The target was a tyrosine specific protein phosphatases domain-containing protein from the Terrabacteria group.

Target sequence: MAAHGCAIANSYWVLPGRFLAGRYPCSVDEDEACGRLRWLLEQGIDFLIDLTEAGEAGLVPYTALLSKEAAGVRREVSHTRLSIPDMCTPSPRQMRRILDKLDEALQLGRTVYLHCYGGIGRTGTVVGCYLVRHGMSGPQAIAQIAQWRSLTPDGWKPSPETRPQTDLVLRWAQLD

Starting nanobody, numbered sequentially rather than by an antibody scheme: EVQLVESGGGLVQAGGSLRLSCVASGITISNRLLAWYRQPPGNERDWVATIDDDDPVYADSVKGRFTVSRDNAKNTLYLQMNSLEPEDTATYYCWDFREQIWGQGTLVTVSS

A model of the two together, with the target as the first chain:
């Protein structure tokens, strides 16, 4: 019996078919975690940028499960941790490093999933700065994220989540 | 202290219009990133529109019917709502991204 993936709620395409952003893809329920990871593979995801810290909030690592699911469908996937402490803002140097890694992966033809824990604060900060690097103003980037997230269950929460995170996006054109 | 105070809500029949106001104090709204959100009865808040001085953006559900504007002299953000539908019934909030604050909200009820 072929197992089908379950879409990750609170995910949104930044670049359709190329760059997906969202929440932590795994949960304590192993069947749910496998379904979410399988869904990511079905979307073509082969490169994950993980903004969480190792062991954050007791999160169960998903890399072994991801590798198993990928092998089952003969896919290669990569996982890179570029952690930002929860509710915190990366330095400009750290953000440039994350954006450079993201740009490099996309340029090499990878399909990227970028996530933190909830997909709102840290993820929104990186997506916002990405959009600014690629030509939007900070306000335009934040408005675009709100528009994409308006279709998600947690879209009622503004993104990014904190004042310093929002300020980084708003000022990114000067800091990049 | 930064405050946002919404007003202008009320009962209106479908097809009607209302203009909401969000008066700011403690900040100057010019060149400020602000948004309107709404919370339908029994549901979570939904994004309605975001504006800076350069580029307003609207949710698809209100595009063409709602217009955001500001009056810098009155330090006030407006939401002009036209062609109202019962689905627009909600408490409407303004939001300041920089200060991370909400107003108290103003209720709009659209009857069929």
């Amino acid at each position: 019996m072929a197992a089908h993936g379950c879409a990750i709620a609170n995910s949104y395409w930044v670049l359709p078919g190329r760059f997906l952003a969202g929440r932590y893809p795994c949960s304590v329920d192993e069947d749910e975690a496998c379904g979410r990871l399988r869904w990511l593979l079905e979307q073509g995801i082969d490169f994950l940028i993980d903004l969480t810290e190792a062991g954050e909030a007791g999160l169960v690592p998903y890399t072994a499960l991801l590798s198993k699911e990928a092998a089952g469908v003969r896919r290669e996937v990569s996982h890179t941790r570029l952690s930002i402490p929860d509710m915190c803002t990366p330095s400009p140097r750290q953000m440039r490093r994350i954006l450079d890694k993201l740009d490099e992966a996309l340029q090499l033809g990878r399909t990227v999933y970028l996530h933190c824990y909830g997909g709102i604060g840290r993820t929104g900060t990186v997506v916002g700065c990405y959009l600014v690097r690629h030509g939007m103003s900070g306000p335009q980037a934040i408005a675009q994220i709100a528009q994409w997230r308006s279709l998600t269950p947690d879209g009622w929460k503004p993104s990014p989540e904190t004042r310093p995170q929002t300020d980084l996006v708003l000022r990114w054109a000067q800091l990049d | 202290e930064v405050q946002l105070v919404e007003s202008g809500g009320g009962l209106v029949q479908a097809g009607g219009s209302l203009r909401l106001s969000c008066v700011a104090s403690g900040i100057t709204i010019s060149n400020r990133l602000l948004a309107w959100y709404r919370q339908p009865p029994g549901n979570e808040r939904d994004w309605v529109a975001t504006i800076d001085d350069d580029d307003p953006v609207y949710a698809d559900s209100v595009k063409g019917r709602f217009t955001v504007s500001r009056d810098n002299a009155k330090n006030t953000l407006y939401l002009q709502m036209n062609s109202l539908e019962p689905e627009d019934t909600a408490t409407y909030y303004c939001w300041d991204f920089r200060e991370q604050i909400w107003g108290q909200g103003t209720l709009v009820t659209v009857s069929s």

All structures and binding effects here were computed, not measured, and may be mistaken.

## Step 1: W95M

W95M, in CDR3, underperformed the start in silico. Neither version had a reliable placement on the target, so no contact explained why a flexible methionine did worse than the indole ring.

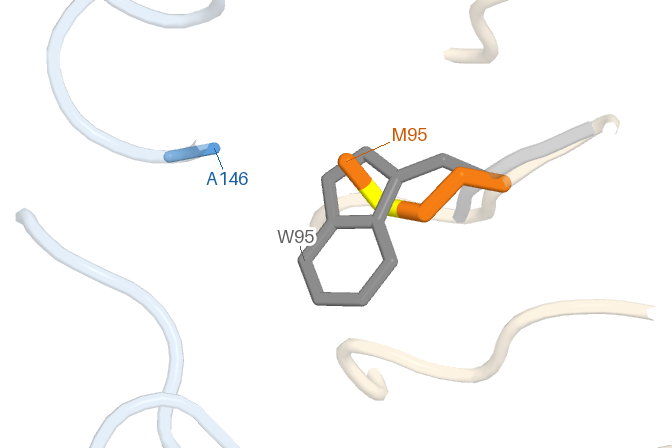
W95M near target A146, with the old binder laid onto the new pose (old side chain gray, new one orange, target residues blue). Only one of the repeated predictions is pictured each time, with dashes for its possible hydrogen bonds; the discussion ignores those that don't recur across predictions.

## Step 2: F97E

The predicted effect of F97E was negative. It traded a CDR3 aromatic ring for a carboxylate, but the binding mode remained too uncertain to interpret.

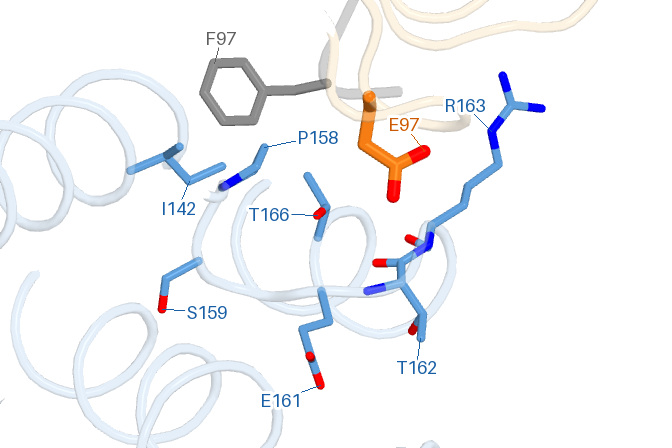
F97E with target residues including I142, P158, R163 and T166.

## Step 3: L33S/F97W

L33S/F97W made the nanobody less likely to bind, by the model. CDR1 lost a hydrophobic side chain while CDR3 gained a larger ring. No dependable pose emerged, and the effects of the two replacements could not be separated.

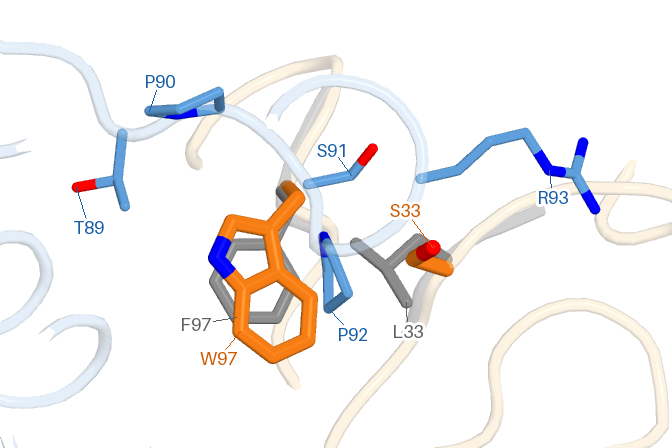
L33S/F97W near target T89 to R93, with the old binder laid onto the new pose.

## Step 4: F97Y

F97Y was predicted to boost binding and became the baseline. The nanobody now had a defined pose, with Y97 resting against I142 in a target helix. Tyrosine keeps phenylalanine's ring and adds a hydroxyl, so it may have suited a hydrophobic spot with a polar edge, although no hydrogen bond was identified to support that reading.

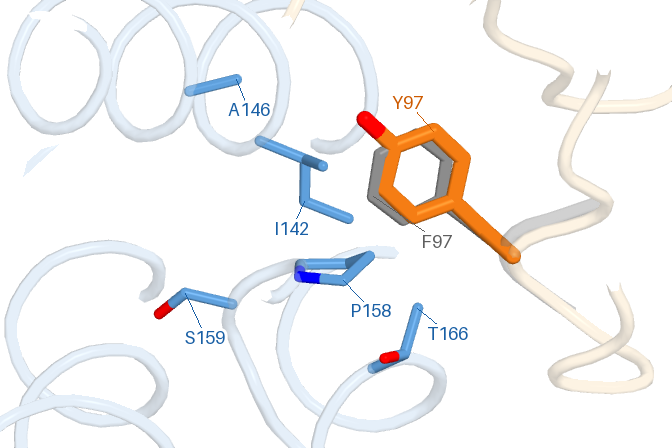
F97Y with target I142, A146, P158, S159 and T166.

## Step 5: R98F

R98F fell far below the new baseline in silico. R98, in CDR3, had formed a backbone hydrogen bond with target R163, and with phenylalanine the pose became uncertain. A backbone bond does not require arginine, so that contact alone did not explain the loss.

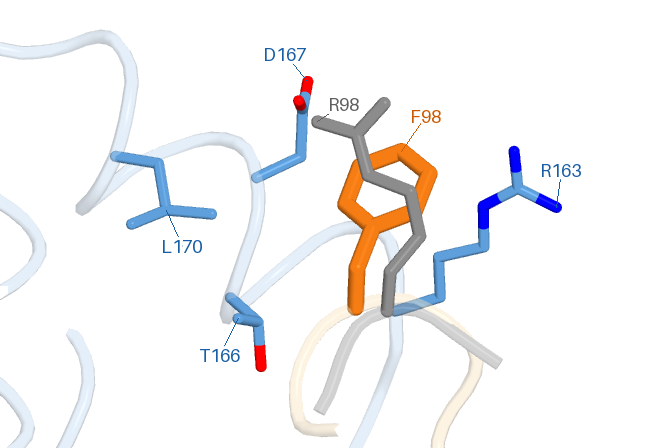
R98F with target R163, T166, D167 and L170.

## Step 6: Y97L

Y97L was predicted to diminish binding sharply. Tyrosine had lain against target I142, whereas the leucine variant could not be placed reliably. Hydrophobicity alone was apparently not enough, and the flat ring and its hydroxyl may both have mattered.

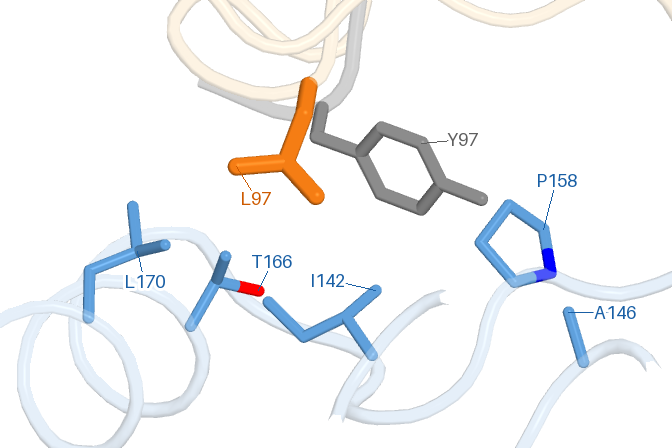
Y97L with target I142, A146, P158, T166 and L170.

## Step 7: D55R/E99D

D55R/E99D had a strongly negative predicted effect. In the baseline, D55 of CDR2 only grazed target Q140, while E99 of CDR3 formed a salt bridge with target R163. The variant had no settled pose. Aspartate is a methylene shorter than glutamate and may have fallen short of the arginine, but the charge reversal at 55 could also have been responsible.

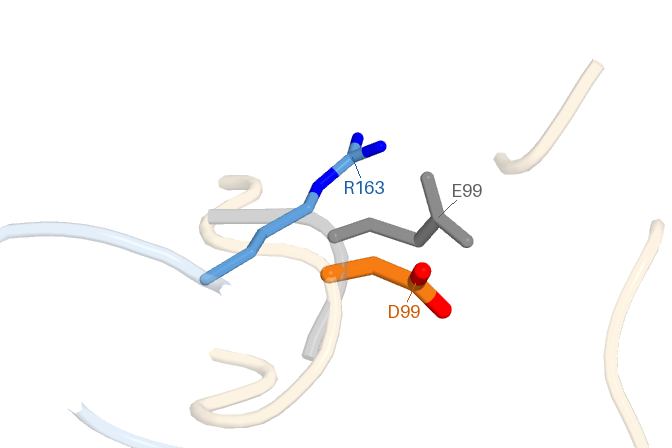
E99D with target R163.

## Step 8: W95S

With W95S, the design was far less likely to bind, by the model. W95 had pressed against P158 in a target loop, and serine left no clear binding mode. Proline rings sit well on aromatic faces, a surface that a small polar side chain probably could not replace.

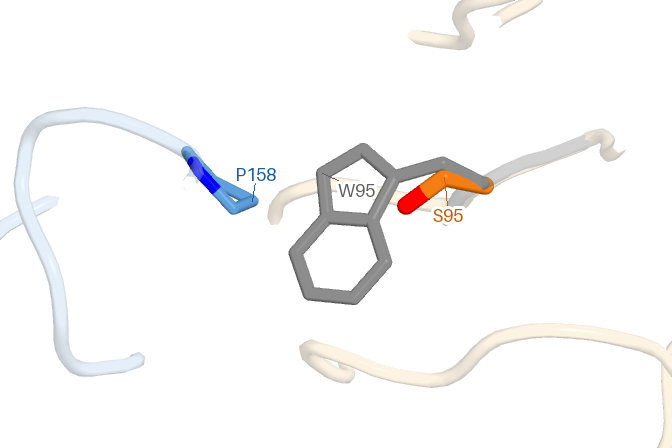
W95S with target P158.

## Step 9: L33D

L33D underperformed badly in silico. L33, in CDR1, had made nonpolar contact with target P139 and I142, and the aspartate variant lost its defined placement. Burying a carboxylate there would likely cost it its water without supplying a polar partner.

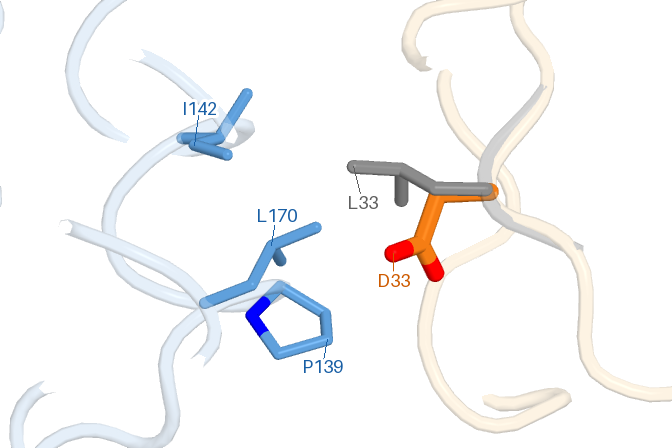
L33D laid onto the earlier pose, with target P139, I142 and L170.

## Step 10: D55R/Y97R

Predicted binding dropped steeply with D55R/Y97R. D55 had brushed target Q140 and Y97 had leaned on target I142, but the double arginine variant gave no trustworthy pose. A charge beside isoleucine was a plausible cause, though D55R was never tried alone and may have contributed.

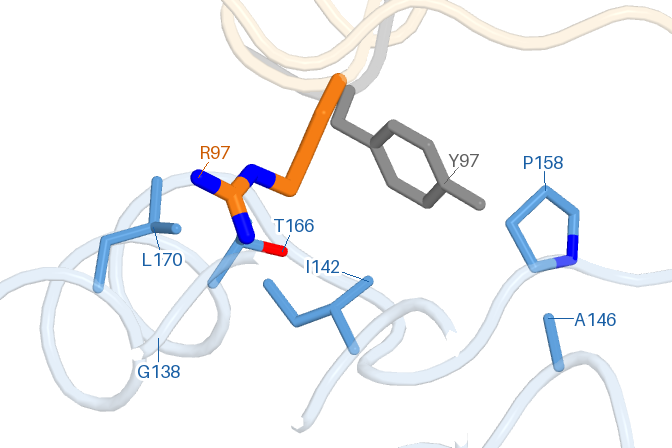
Y97R laid onto the earlier pose, with target residues including I142, P158 and T166.

## Step 11: T50D

The predicted effect of T50D was large and negative. T50, in CDR2, had sat against target A143, and with aspartate the placement became unreliable. Alanine's methyl group offers nothing to a charge, which probably made this a poor site for an acid.

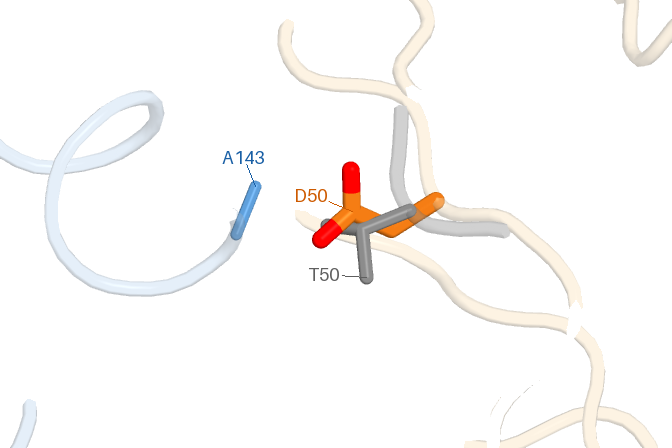
T50D laid onto the earlier pose, with target A143.

## Step 12: D52Y

D52Y outperformed the baseline by a wide margin in silico and was carried forward with F97Y. D52, in CDR2, had touched only target P139. Tyrosine kept that contact and also lay against target Q140 and hydrogen bonded to it, while the binder's V57 lost contact with target A143. The gain plausibly came from a longer side chain that could both cover a proline and engage a polar neighbor.

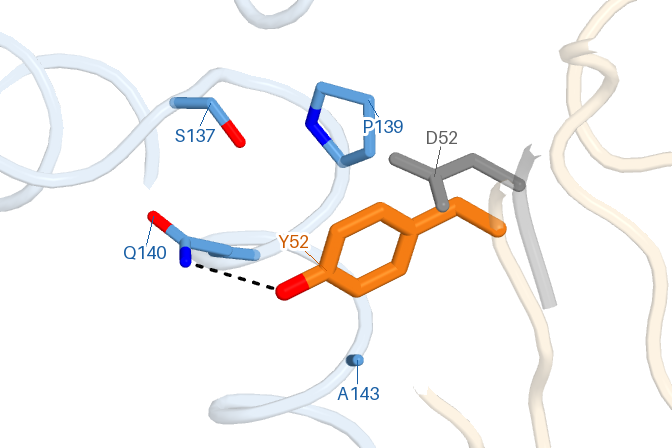
D52Y with target S137, P139, Q140 and A143.

## Step 13: Y52Q/E99L

Y52Q/E99L was predicted to diminish binding greatly. Q52 still met target P139 but lost both the packing and the hydrogen bond with target Q140. Position 99, which in this baseline made a backbone hydrogen bond with target R163, kept it as leucine. The contacts therefore pointed to the missing tyrosine, although removing an acid near R163 may also have hurt.

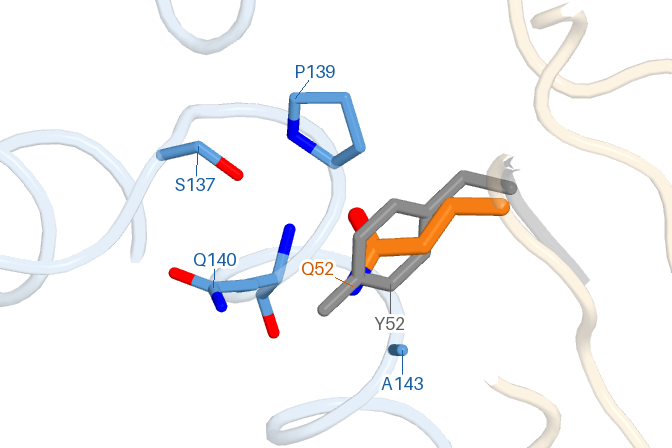
Y52Q with target S137, P139, Q140 and A143.

## Step 14: V57N/R98F

V57N/R98F made the design more likely to bind, by the model, and both replacements joined the baseline. Position 57, in CDR2, moved from target Q147 to Q140 and A143. R98 had only skimmed target R163, D167 and L170, whereas F98 settled against R163, T166 and L170, possibly helped by nonpolar surface replacing a positive charge near R163.

The pose also shifted. The binder's W47 gained target A143, Y52 reached target L170, and D60 made a backbone hydrogen bond with target Q147. Meanwhile, the binder's L33, W47 and T50 lost their packing with target P139, S150 and A143, respectively. R98F alone had done badly in step 5, so its value may have depended on Y52, N57 or the new pose, and neither replacement could be credited separately.

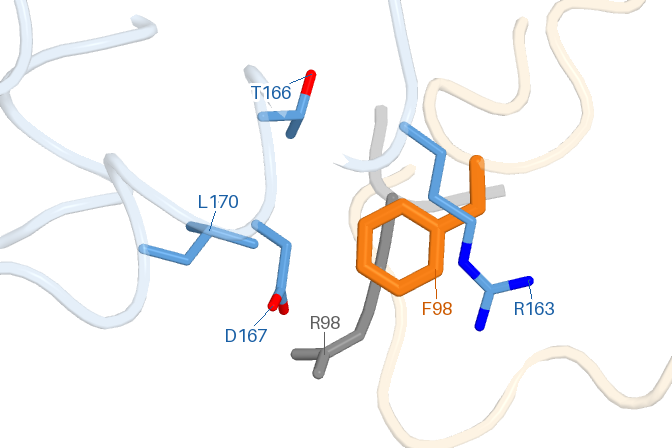
R98F with target R163, T166, D167 and L170.

## Step 15: Y58N

Y58N left predicted binding about the same and was not kept. Y58, in CDR2, had made only glancing contact with target Q147, and asparagine made no consistent contact, as might be expected at the rim of an interface.

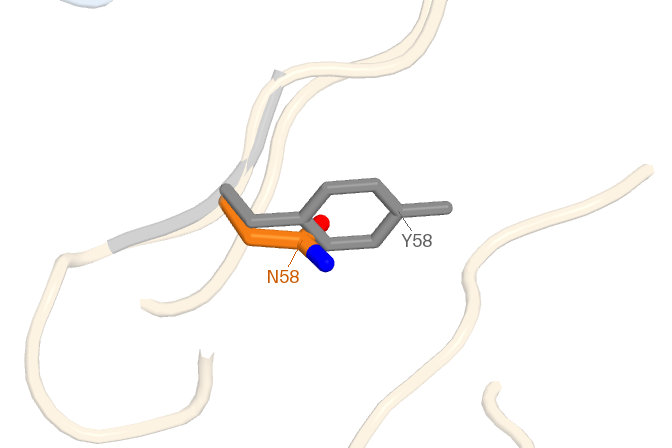
Y58N, with no target residue close enough to be drawn.

## Step 16: T50V

T50V underperformed heavily in silico. T50 had been in marginal contact with target A143, while valine met target P139 and Q140 in a shifted pose. The binder's Y37, W47 and N57 came away from target P158, A146 and A143, respectively. Valine is close to threonine in shape, so the hydroxyl may have helped maintain the orientation, and the new local packing apparently did not repay the losses elsewhere.

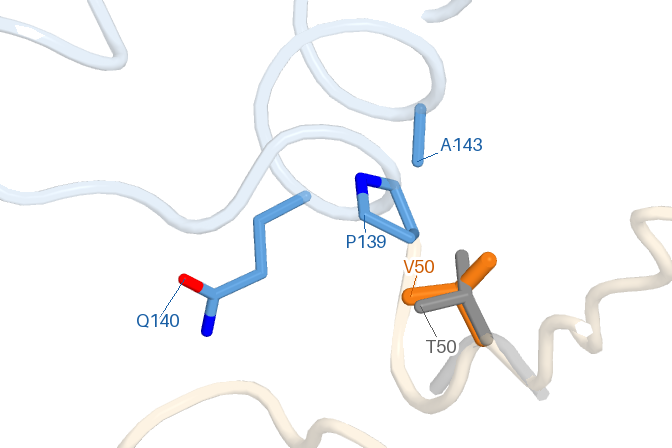
T50V near target P139, Q140 and A143, with the old binder laid onto the new pose.

## Step 17: L33I

L33I had a strongly negative predicted effect. Leucine had rested on target I142, and its isomer gave no dependable pose. Both are hydrophobic, so shape was the likelier issue: isoleucine branches closer to the backbone and may not have fitted the same space.

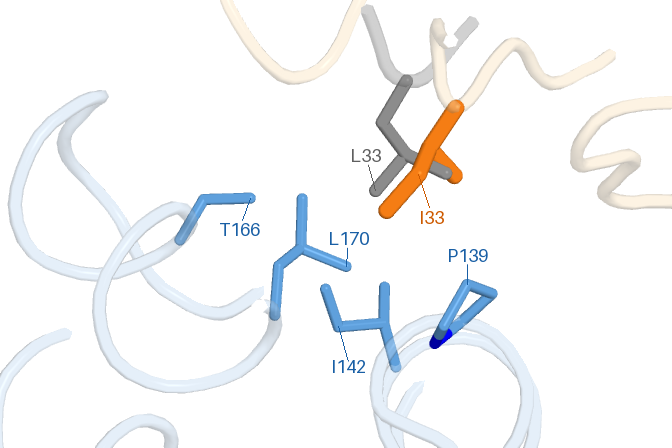
L33I with target P139, I142, T166 and L170.

## What the predictions favored

The best design overall carried D52Y/V57N/F97Y/R98F. It far outperformed the start in silico and had a confidently modelled interface.

Final sequence: EVQLVESGGGLVQAGGSLRLSCVASGITISNRLLAWYRQPPGNERDWVATIYDDDPNYADSVKGRFTVSRDNAKNTLYLQMNSLEPEDTATYYCWDYFEQIWGQGTLVTVSS

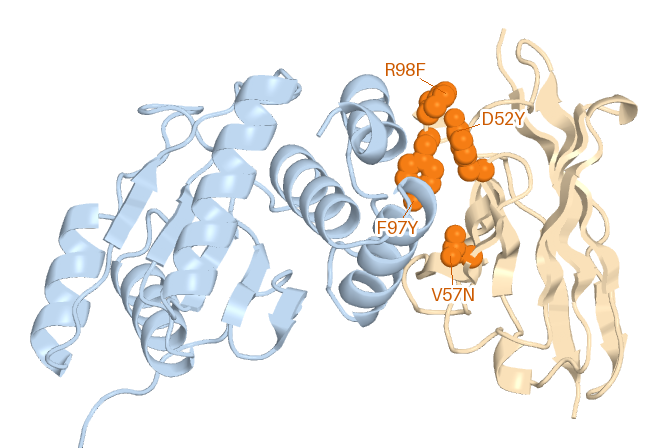
The final complex, with the target pale blue, the binder pale orange and the side chains that differ from the start as orange spheres.

The predictions favored aromatic side chains over the target's nonpolar surface. Tyrosine at binder position 97 covered target I142, P158 and T166, and tyrosine at 52 covered target P139 and L170, though its earlier hydrogen bond to Q140 did not persist. Phenylalanine at 98 lay on target R163, T166 and L170, but was favored only alongside Y52 and N57. W95 met target P158, as did framework Y37 and W102.

Other contacts were never probed. Framework residues 44 to 47 lay along target W156, S150, Q147, A146 and A143, and the binder's Q100 hydrogen bonded to the target backbone at E161 and R163.

Among smaller side chains, the predictions favored leucine at 33 and threonine at 50, where even close substitutes fared badly, while position 58 tolerated asparagine. They argued against acids at 33 or 50, smaller residues at 95, a nonaromatic residue at 97, and any local gain in packing that pulled the framework away from the target.